Side-chain edits in a minibinder for a 4-vinyl reductase 4VR domain-containing protein

The target was a 4-vinyl reductase 4VR domain-containing protein, modelled with this sequence: MARKYGFSWDLLGDINAGRPNLGPMVSTEVYRLMQYCFRDVLEVNFGTEKCDQLFFEAGLLAGRQFYQNVIKEAANFNDFIKRLQEILVEKKIGILRVESADPDKGKFILSVFEDLDCSGLPELDFVLCVYDEGFIAGLFEGFSGKRFNVREIDCWCTGDRTCRFSVEMIP

The starting design was a 69-residue minibinder: NEALKQEIRDLIEELENLPEPENPGIRYMIKEWIEYLEMLLSIVKKSPESADFVASQAAFMKKIIAMYQ

The two are predicted to dock like this:
Amino acid sequence: MARKYGFSWDLLGDINAGRPNLGPMVSTEVYRLMQYCFRDVLEVNFGTEKCDQLFFEAGLLAGRQFYQNVIKEAANFNDFIKRLQEILVEKKIGILRVESADPDKGKFILSVFEDLDCSGLPELDFVLCVYDEGFIAGLFEGFSGKRFNVREIDCWCTGDRTCRFSVEMIP
Amino acid sequence: NEALKQEIRDLIEELENLPEPENPGIRYMIKEWIEYLEMLLSIVKKSPESADFVASQAAFMKKIIAMYQ
């Protein structure tokens, strides 16, 4: 099956060569404008359920790739979390905290303060962070080799000041 | 682990002694920082074998608090 847009990390390109004066950073509103408008178009064309499925899958791909290429070979859970926390701040994605961890049962609660995708959003009746759910699932899969179900349980859109996620290993 | 516990308590005290910010979002953030540090303190008291993890988290929180100031 021929695919035009198969992702590989090399497709992100040589940012330093391409942006010698403007640098590697972009404004939050430009990032959100791209994501939110694309979500709108997907929902119009395929419905809410399929739109959310596709956004989760995109996040999952991104999380797996981010682990393989940026986090890399963490020695243990503590090392994984430490590296992840440092890199997320460095890349201005968010401030991740582990609020609960039961590694034997594969159950975790994470919060992401100043989340790139959702912090500062108005209150809405729904959760917007499906891409983040996938991203976290992909990161944990990259680290552990196990699959995870990730669901956002608190959001700026539901009246909280953080994005909080339930992370559960799939048996 | 007494030194780690004292470090966490010092961070909590530092936050509790800050002037109350005018911005409600910042007030919420500081409250959440204190609650997280209290959780870390509870973990290390209950499970001393978690000291390395707690120390890493406390160091991370110290960095985040420093960015605010």
């Amino acid at each position: 099956m021929a695919r035009k847009y198969g992702f590989s990390w090399d497709l992100l390109g040589d940012i330093n060569a391409g942006r010698p004066n403007l640098g590697p950073m972009v404004s939050t509103e430009v990032y959100r404008l791209m994501q939110y408008c694309f979500r709108d178009v997907l929902e119009v064309n395929f419905g809410t359920e399929k739109c959310d499925q596709l956004f989760f899958e995109a996040g999952l791909l991104a999380g797996r790739q981010f682990y393989q290429n940026v986090i890399k070979e963490a020695a243990n859970f503590n090392d994984f979390i430490k590296r992840l926390q440092e890199i997320l701040v460095e890349k201005k994605i968010g401030i991740l905290r582990v609020e609960s961890a039961d590694p034997d049962k594969g159950k975790f609660i994470l919060s992401v303060f100043e989340d790139l995708d959702c912090s500062g959003l108005p209150e809405l009746d729904f959760v917007l962070c499906v891409y983040d759910e996938g991203f976290i699932a992909g990161l944990f899969e990259g680290f552990s080799g196990k699959r995870f179900n990730v669901r956002e349980i608190d959001c700026w859109c539901t009246g909280d000041r953080t994005c909080r996620f339930s992370v559960e290993m799939i048996p | 682990n007494e030194a780690l516990k004292q470090e966490i308590r010092d961070l909590i005290e530092e936050l509790e002694n800050l002037p109350e910010p005018e911005n409600p979002g910042i007030r919420y953030m500081i409250k959440e920082w204190i609650e997280y540090l209290e959780m870390l303190l509870s973990i290390v008291k209950k499970s001393p074998e978690s000291a390395d993890f707690v120390a890493s988290q406390a160091a991370f929180m110290k960095k985040i608090i420093a960015m605010y100031q």

The site on the target combined a helical surface, including Asn78, Lys82, Gln85 and Val89, with strand residues Ile95 to Glu99 and Phe113, and the loop residue Arg161. The binder's second helix brought Tyr28, Glu32 and Tyr36 to the loop and strands. Its third helix laid Phe53, Gln57, Phe60, Ile64 and Met67 along the helical surface and the neighbouring strand.

Every structure and binding outcome described here came from computational prediction rather than measurement. Each variant carried one edit and was compared with the incumbent, the best design up to that point.

1. Gln57→Lys replaced a binder side chain that hydrogen-bonded to target Gln85. The result was a large predicted loss. The variant could not be placed reliably on the target, so its contacts were unknown. A longer, positively charged side chain probably could not reproduce the pairing of two neutral amides.

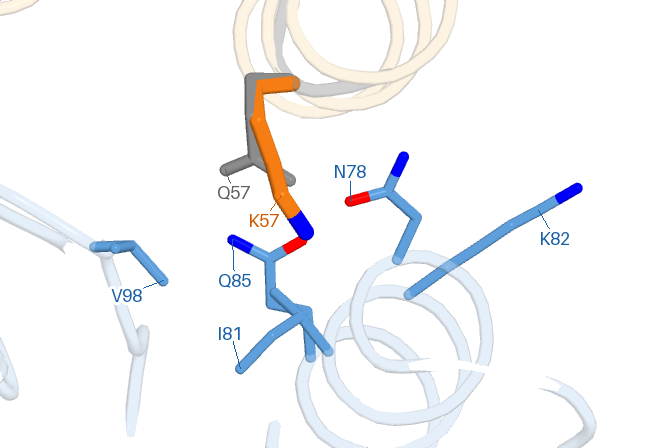
Gln57→Lys laid onto the incumbent's pose, with the old side chain gray, the new one orange, and target Asn78, Ile81, Lys82, Gln85 and Val98 blue. The close-ups each come from a single predicted structure, whose polar contacts are dashed; the text counts only contacts that most of the models share.

2. Phe53→Tyr added a hydroxyl to a ring that rested against target Asn78 and Val98. Predicted binding was essentially unchanged, and the starting design remained the incumbent. Tyrosine kept the Asn78 contact but not the one with Val98, and binder Tyr36 lost its hydrogen bond to the Val98 backbone. Those changes were apparently tolerable with an aromatic ring still against Asn78.

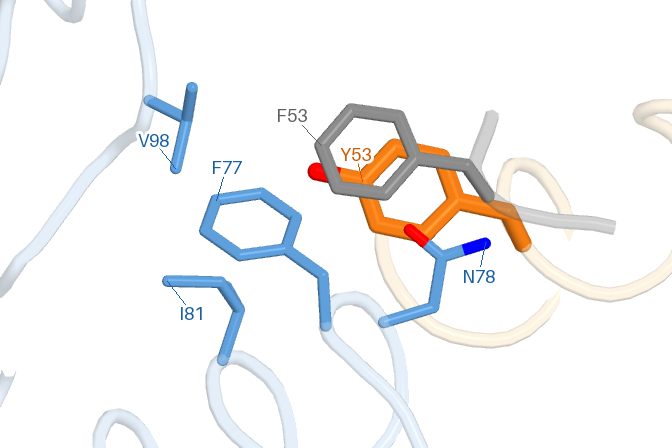
Phe53→Tyr, with target Phe77, Asn78, Ile81 and Val98.

3. Ile64→Tyr put an aromatic residue where a branched aliphatic one had packed against target Ile95. A predicted loss followed. Tyrosine still met Ile95 and added a hydrogen bond to target Glu114, so the contacts alone did not explain the result. The larger ring may have fitted less comfortably.

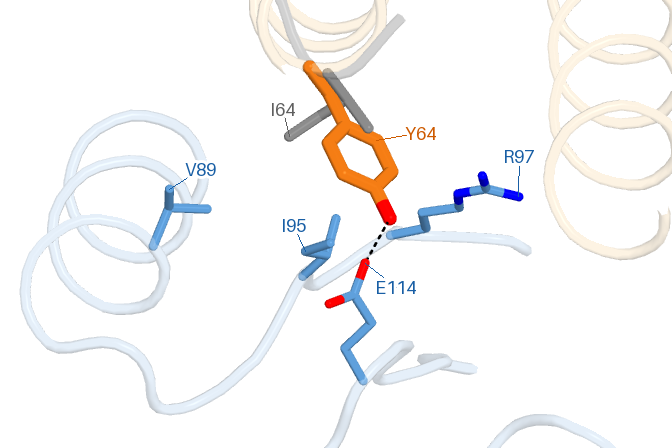
Ile64→Tyr, with target Val89, Ile95, Arg97 and Glu114.

4. Ser56→Asn lengthened a small polar residue that only grazed target Lys82. This brought a predicted gain, and the variant became the incumbent. Asparagine lightly touched both Asn78 and Lys82 of the target. Its amide may have complemented this polar patch better, although such faint contacts offered little evidence.

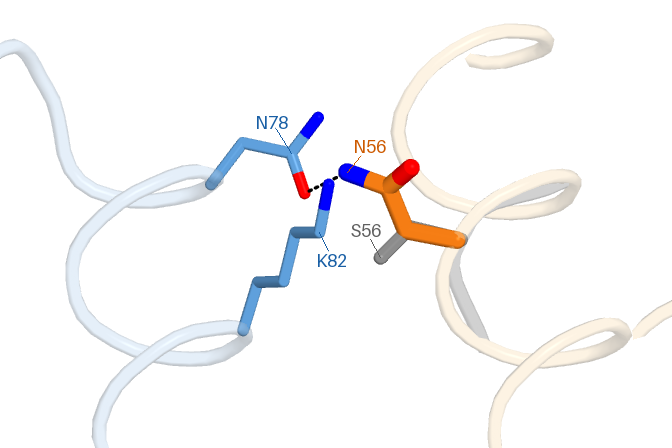
Ser56→Asn, with target Asn78 and Lys82.

5. Phe60→Met exchanged a ring that lay against target Gln85, Val89 and Ile95 for a flexible nonpolar chain. The variant showed a predicted loss. Methionine reached Gln85 and Val89 but no longer Ile95, suggesting that the breadth of the ring helped it span the target's helix and strand.

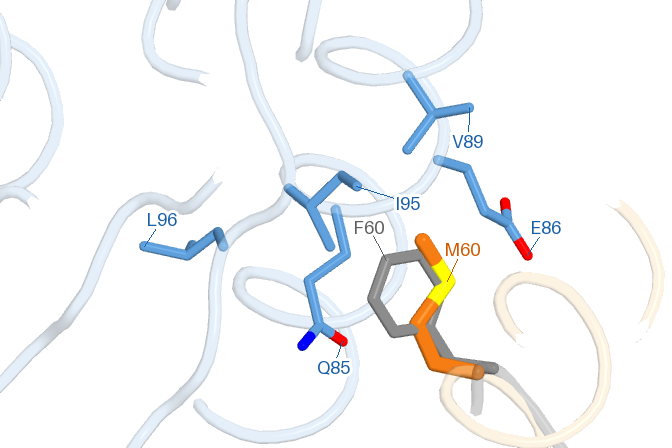
Phe60→Met, with target Gln85, Glu86, Val89, Ile95 and Leu96.

6. Asn56→Tyr placed a large ring at the position that brushed target Asn78 and Lys82. The predicted loss was large. Tyrosine packed against Lys82 and gave up the light touch on Asn78. Closer contact with one residue was thus no guarantee of benefit, and the ring was perhaps too bulky for this polar patch.

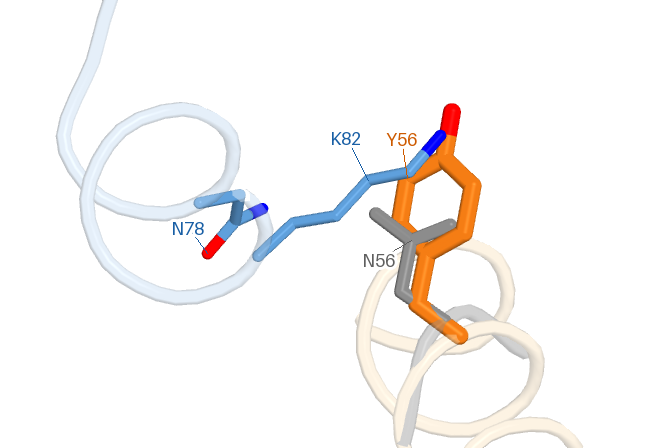
Asn56→Tyr, with target Asn78 and Lys82.

7. Asn56→Ala cut the same side chain back to a methyl group, removing the amide near target Asn78 and Lys82. This produced a predicted loss. Alanine made no lasting contact with the target. Since alanine generally favors helices more than asparagine does, the amide's advantage probably lay at the interface rather than in the binder's fold.

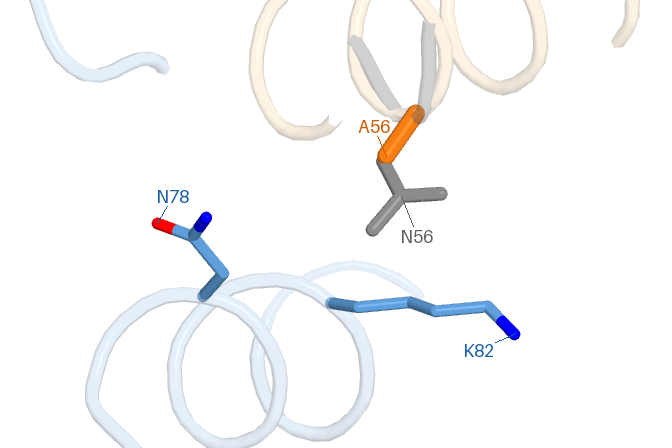
Asn56→Ala, with target Asn78 and Lys82.

8. Phe53→Met substituted a flexible chain for the ring against target Asn78 and Val98. The outcome was a predicted loss. Methionine packed only against Asn78. Tyrosine had also let go of Val98 without a clear penalty, so the missing aromatic ring was a likelier cause than that missing contact.

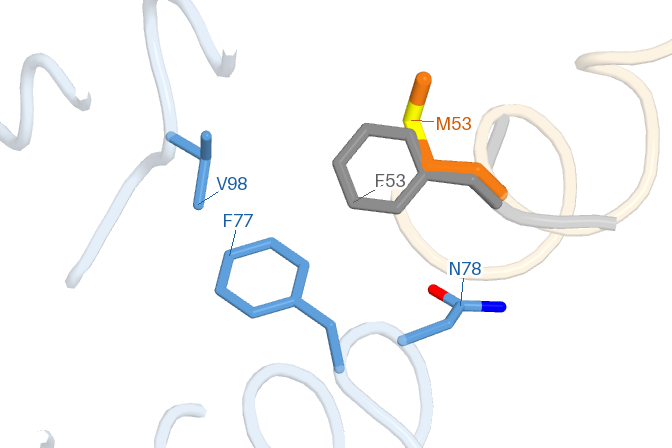
Phe53→Met, with target Phe77, Asn78 and Val98.

9. Phe60→Gly removed the entire side chain that bridged target Gln85, Val89 and Ile95. A large predicted loss resulted, and no dependable arrangement of the complex emerged. Glycine presumably left uncovered the surface that methionine had still partly covered, and its flexibility may also have loosened the binder's third helix.

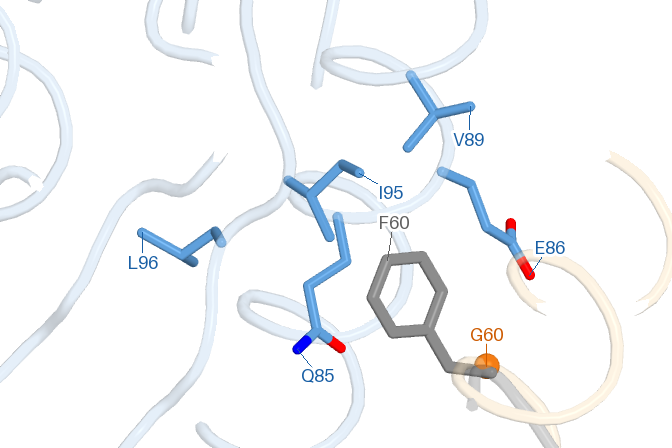
Phe60→Gly, with target Gln85, Glu86, Val89, Ile95 and Leu96.

10. Ile64→Trp introduced the largest aromatic side chain where isoleucine met target Ile95. It led to a predicted loss. Tryptophan kept that contact, and binder Trp33 gained packing against target Ile95 and Arg97, but a salt bridge between binder Lys63 and target Glu86 disappeared. Together with the tyrosine variant, this suggested that extra bulk at position 64 disturbed the fit.

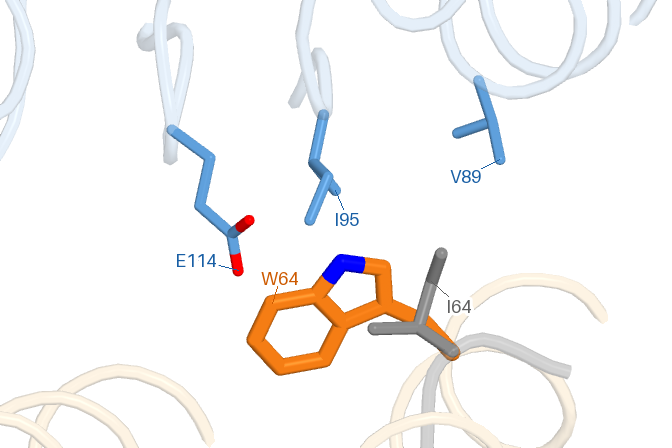
Ile64→Trp, with target Val89, Ile95 and Glu114.

11. Tyr36→Arg changed a residue that packed against target Arg97 and hydrogen-bonded to the backbone of target Val98. The variant suffered a large predicted loss. Arginine preserved both interactions but brought its positive charge close to that of Arg97. Repulsion between the two probably outweighed the contacts that survived.

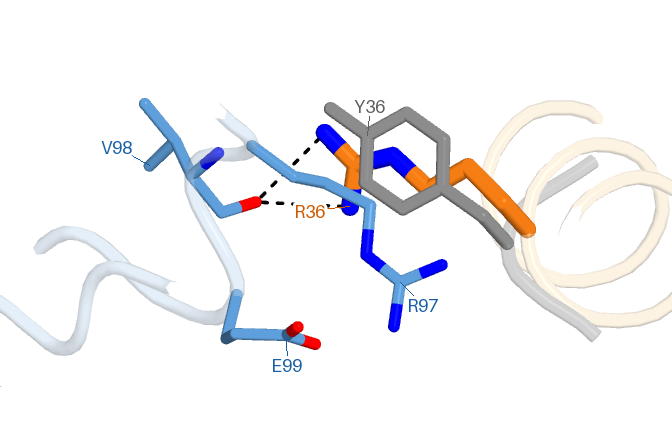
Tyr36→Arg, with target Arg97, Val98 and Glu99.

12. Tyr36→Ile put a shorter, nonpolar residue in place of the same tyrosine, the partner of target Arg97 and Val98. There was a predicted loss. Isoleucine packed against Arg97 but could not hydrogen-bond to the Val98 backbone. Elsewhere, binder Glu32 gained a salt bridge to target Arg164 while approaching the like charge of target Glu99, and binder Tyr68 hydrogen-bonded to target Glu114. The backbone bond had also vanished in variant 2 with little effect, so loss of the ring or these wider shifts probably contributed.

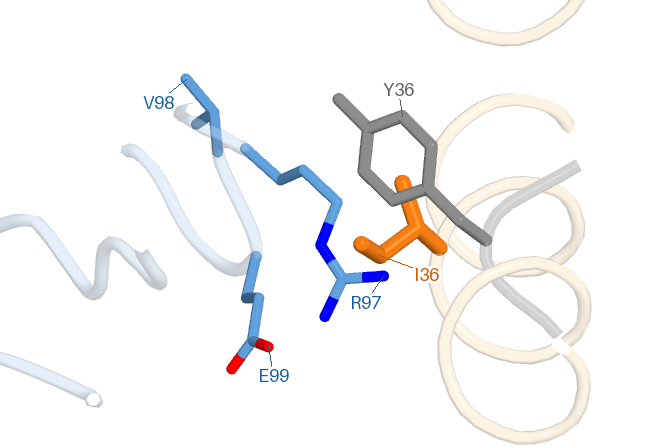
Tyr36→Ile, with target Arg97, Val98 and Glu99.

13. Phe53→Leu set a branched aliphatic side chain where the ring met target Asn78 and Val98. The comparison showed a predicted loss. Like methionine, leucine retained only the Asn78 contact, supporting the inference that hydrophobic character could not stand in for a flat aromatic face.

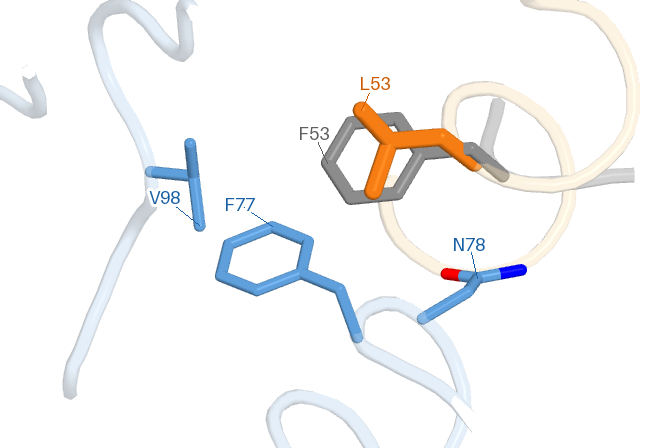
Phe53→Leu, with target Phe77, Asn78 and Val98.

14. Phe53→Pro replaced that ring, which lay on target Asn78 and Val98, with a small cyclic residue. A predicted loss ensued. Proline made only glancing contact with Asn78. It probably offered too little surface, and its constrained backbone may have altered the helix locally.

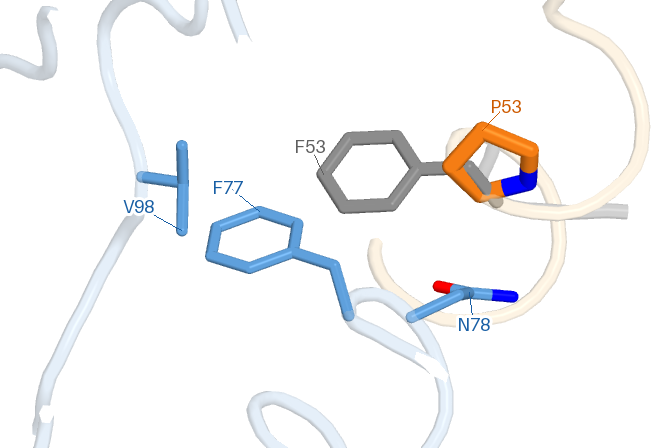
Phe53→Pro, with target Phe77, Asn78 and Val98.

15. Glu32→Asp shortened an acidic residue that formed a salt bridge and a backbone hydrogen bond with target Arg97 and packed against target Phe113. The edit gave a predicted gain and joined Asn56 in the incumbent. Aspartate kept only the salt bridge, so the contacts did not account for the improvement. One possibility was that a shorter chain gave up less freedom of movement in pairing with Arg97.

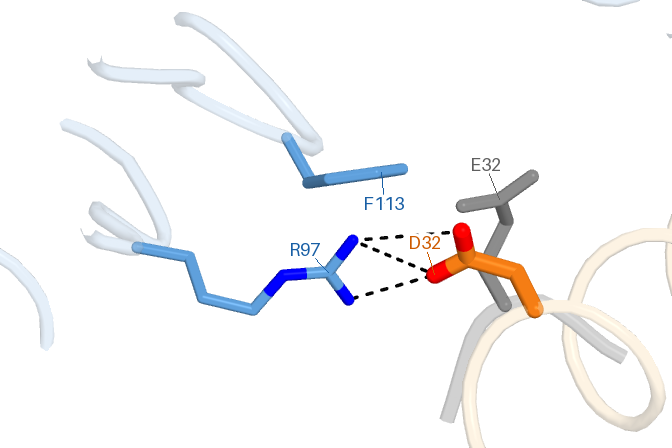
Glu32→Asp, with target Arg97 and Phe113.

16. Tyr28→Ala removed a ring that had packed against target Arg161 in the starting design and, in the incumbent, just brushed target Asp160. A predicted gain resulted, and Ala28 was carried forward with Asp32 and Asn56. Alanine had no persistent contact with the target. The ring may have been contributing little, while alanine may have steadied the binder's second helix.

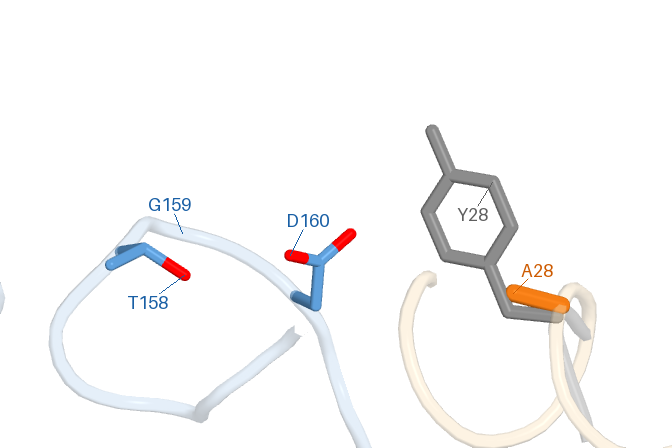
Tyr28→Ala, with target Thr158, Gly159 and Asp160.

17. Asn56→Asp turned the amide that skimmed target Asn78 and Lys82 into a carboxylate of similar size. The result was a predicted loss. Aspartate made the same faint contacts and formed no salt bridge with Lys82. The contacts left the difference unexplained, though the amide's neutrality or its ability to donate hydrogen bonds may have mattered.

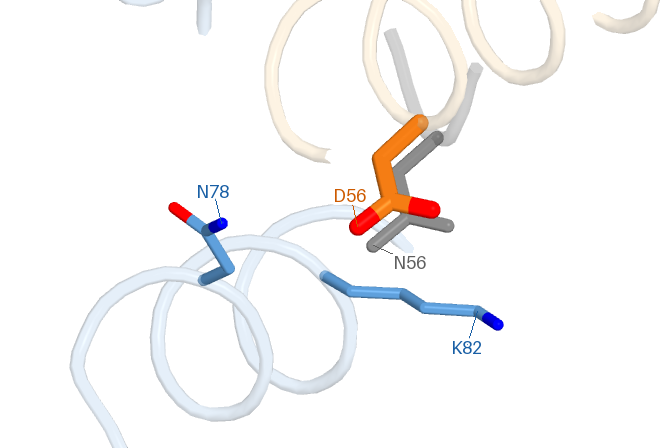
Asn56→Asp, with target Asn78 and Lys82.

18. Tyr36→Lys placed a flexible, basic side chain where tyrosine engaged target Arg97 and the Val98 backbone. This caused a large predicted loss, and the binder's position on the target became uncertain. Repulsion from Arg97 was again plausible, since both basic replacements incurred larger predicted losses than neutral isoleucine.

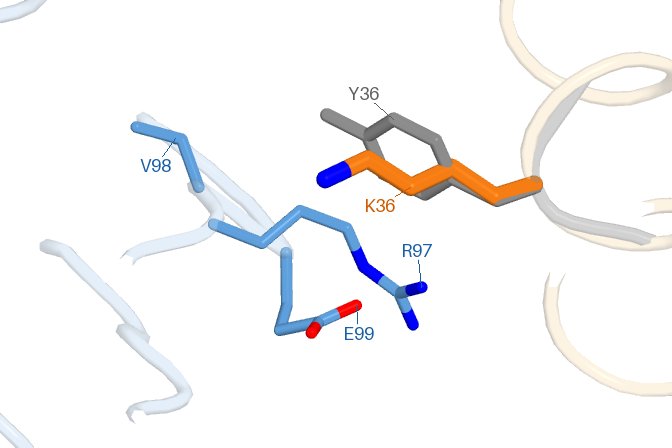
Tyr36→Lys laid onto the incumbent's pose, with target Arg97, Val98 and Glu99.

The best design overall carried Tyr28→Ala + Glu32→Asp + Ser56→Asn. It showed a large predicted gain over the starting design, and its interface was modelled with confidence.

Its sequence was: NEALKQEIRDLIEELENLPEPENPGIRAMIKDWIEYLEMLLSIVKKSPESADFVANQAAFMKKIIAMYQ

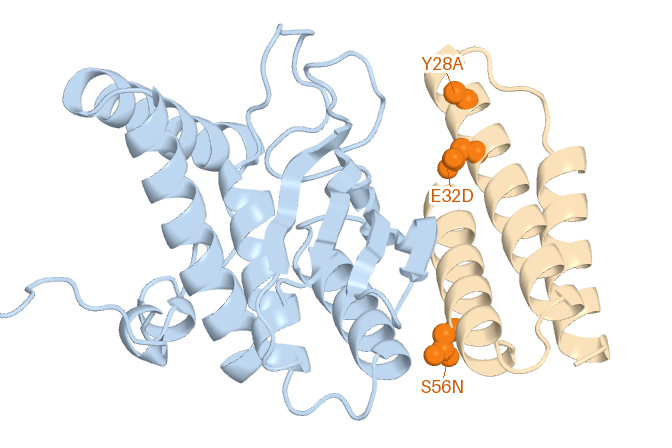
The whole final complex, with the target pale blue, the binder pale orange and the side chains that differ from the start as orange spheres.

The predictions favored a binder that met this target with three aromatic residues. Tyr36 lay against target Arg97 and bonded to the Val98 backbone, Phe53 covered target Asn78 and Val98, and Phe60 spanned target Gln85, Val89 and Ile95. Every nonaromatic replacement tried at these positions brought a predicted loss, whereas tyrosine served about equally well at 53. Binder Ile64 suited target Ile95 better than either large ring did. Binder Met67 packed against target Val89 but was never varied.

Among the binder's polar positions, the predictions favored glutamine at 57 to pair with target Gln85, the short acid aspartate at 32 to pair with target Arg97, and the neutral amide of asparagine at 56 beside target Asn78 and Lys82. At position 28, alanine was preferred to a ring that scarcely reached the target. The binder changes most to be avoided, by these predictions, were a positive charge at 36, lysine at 57, a bulky ring at 56 and removal of the side chain at 60.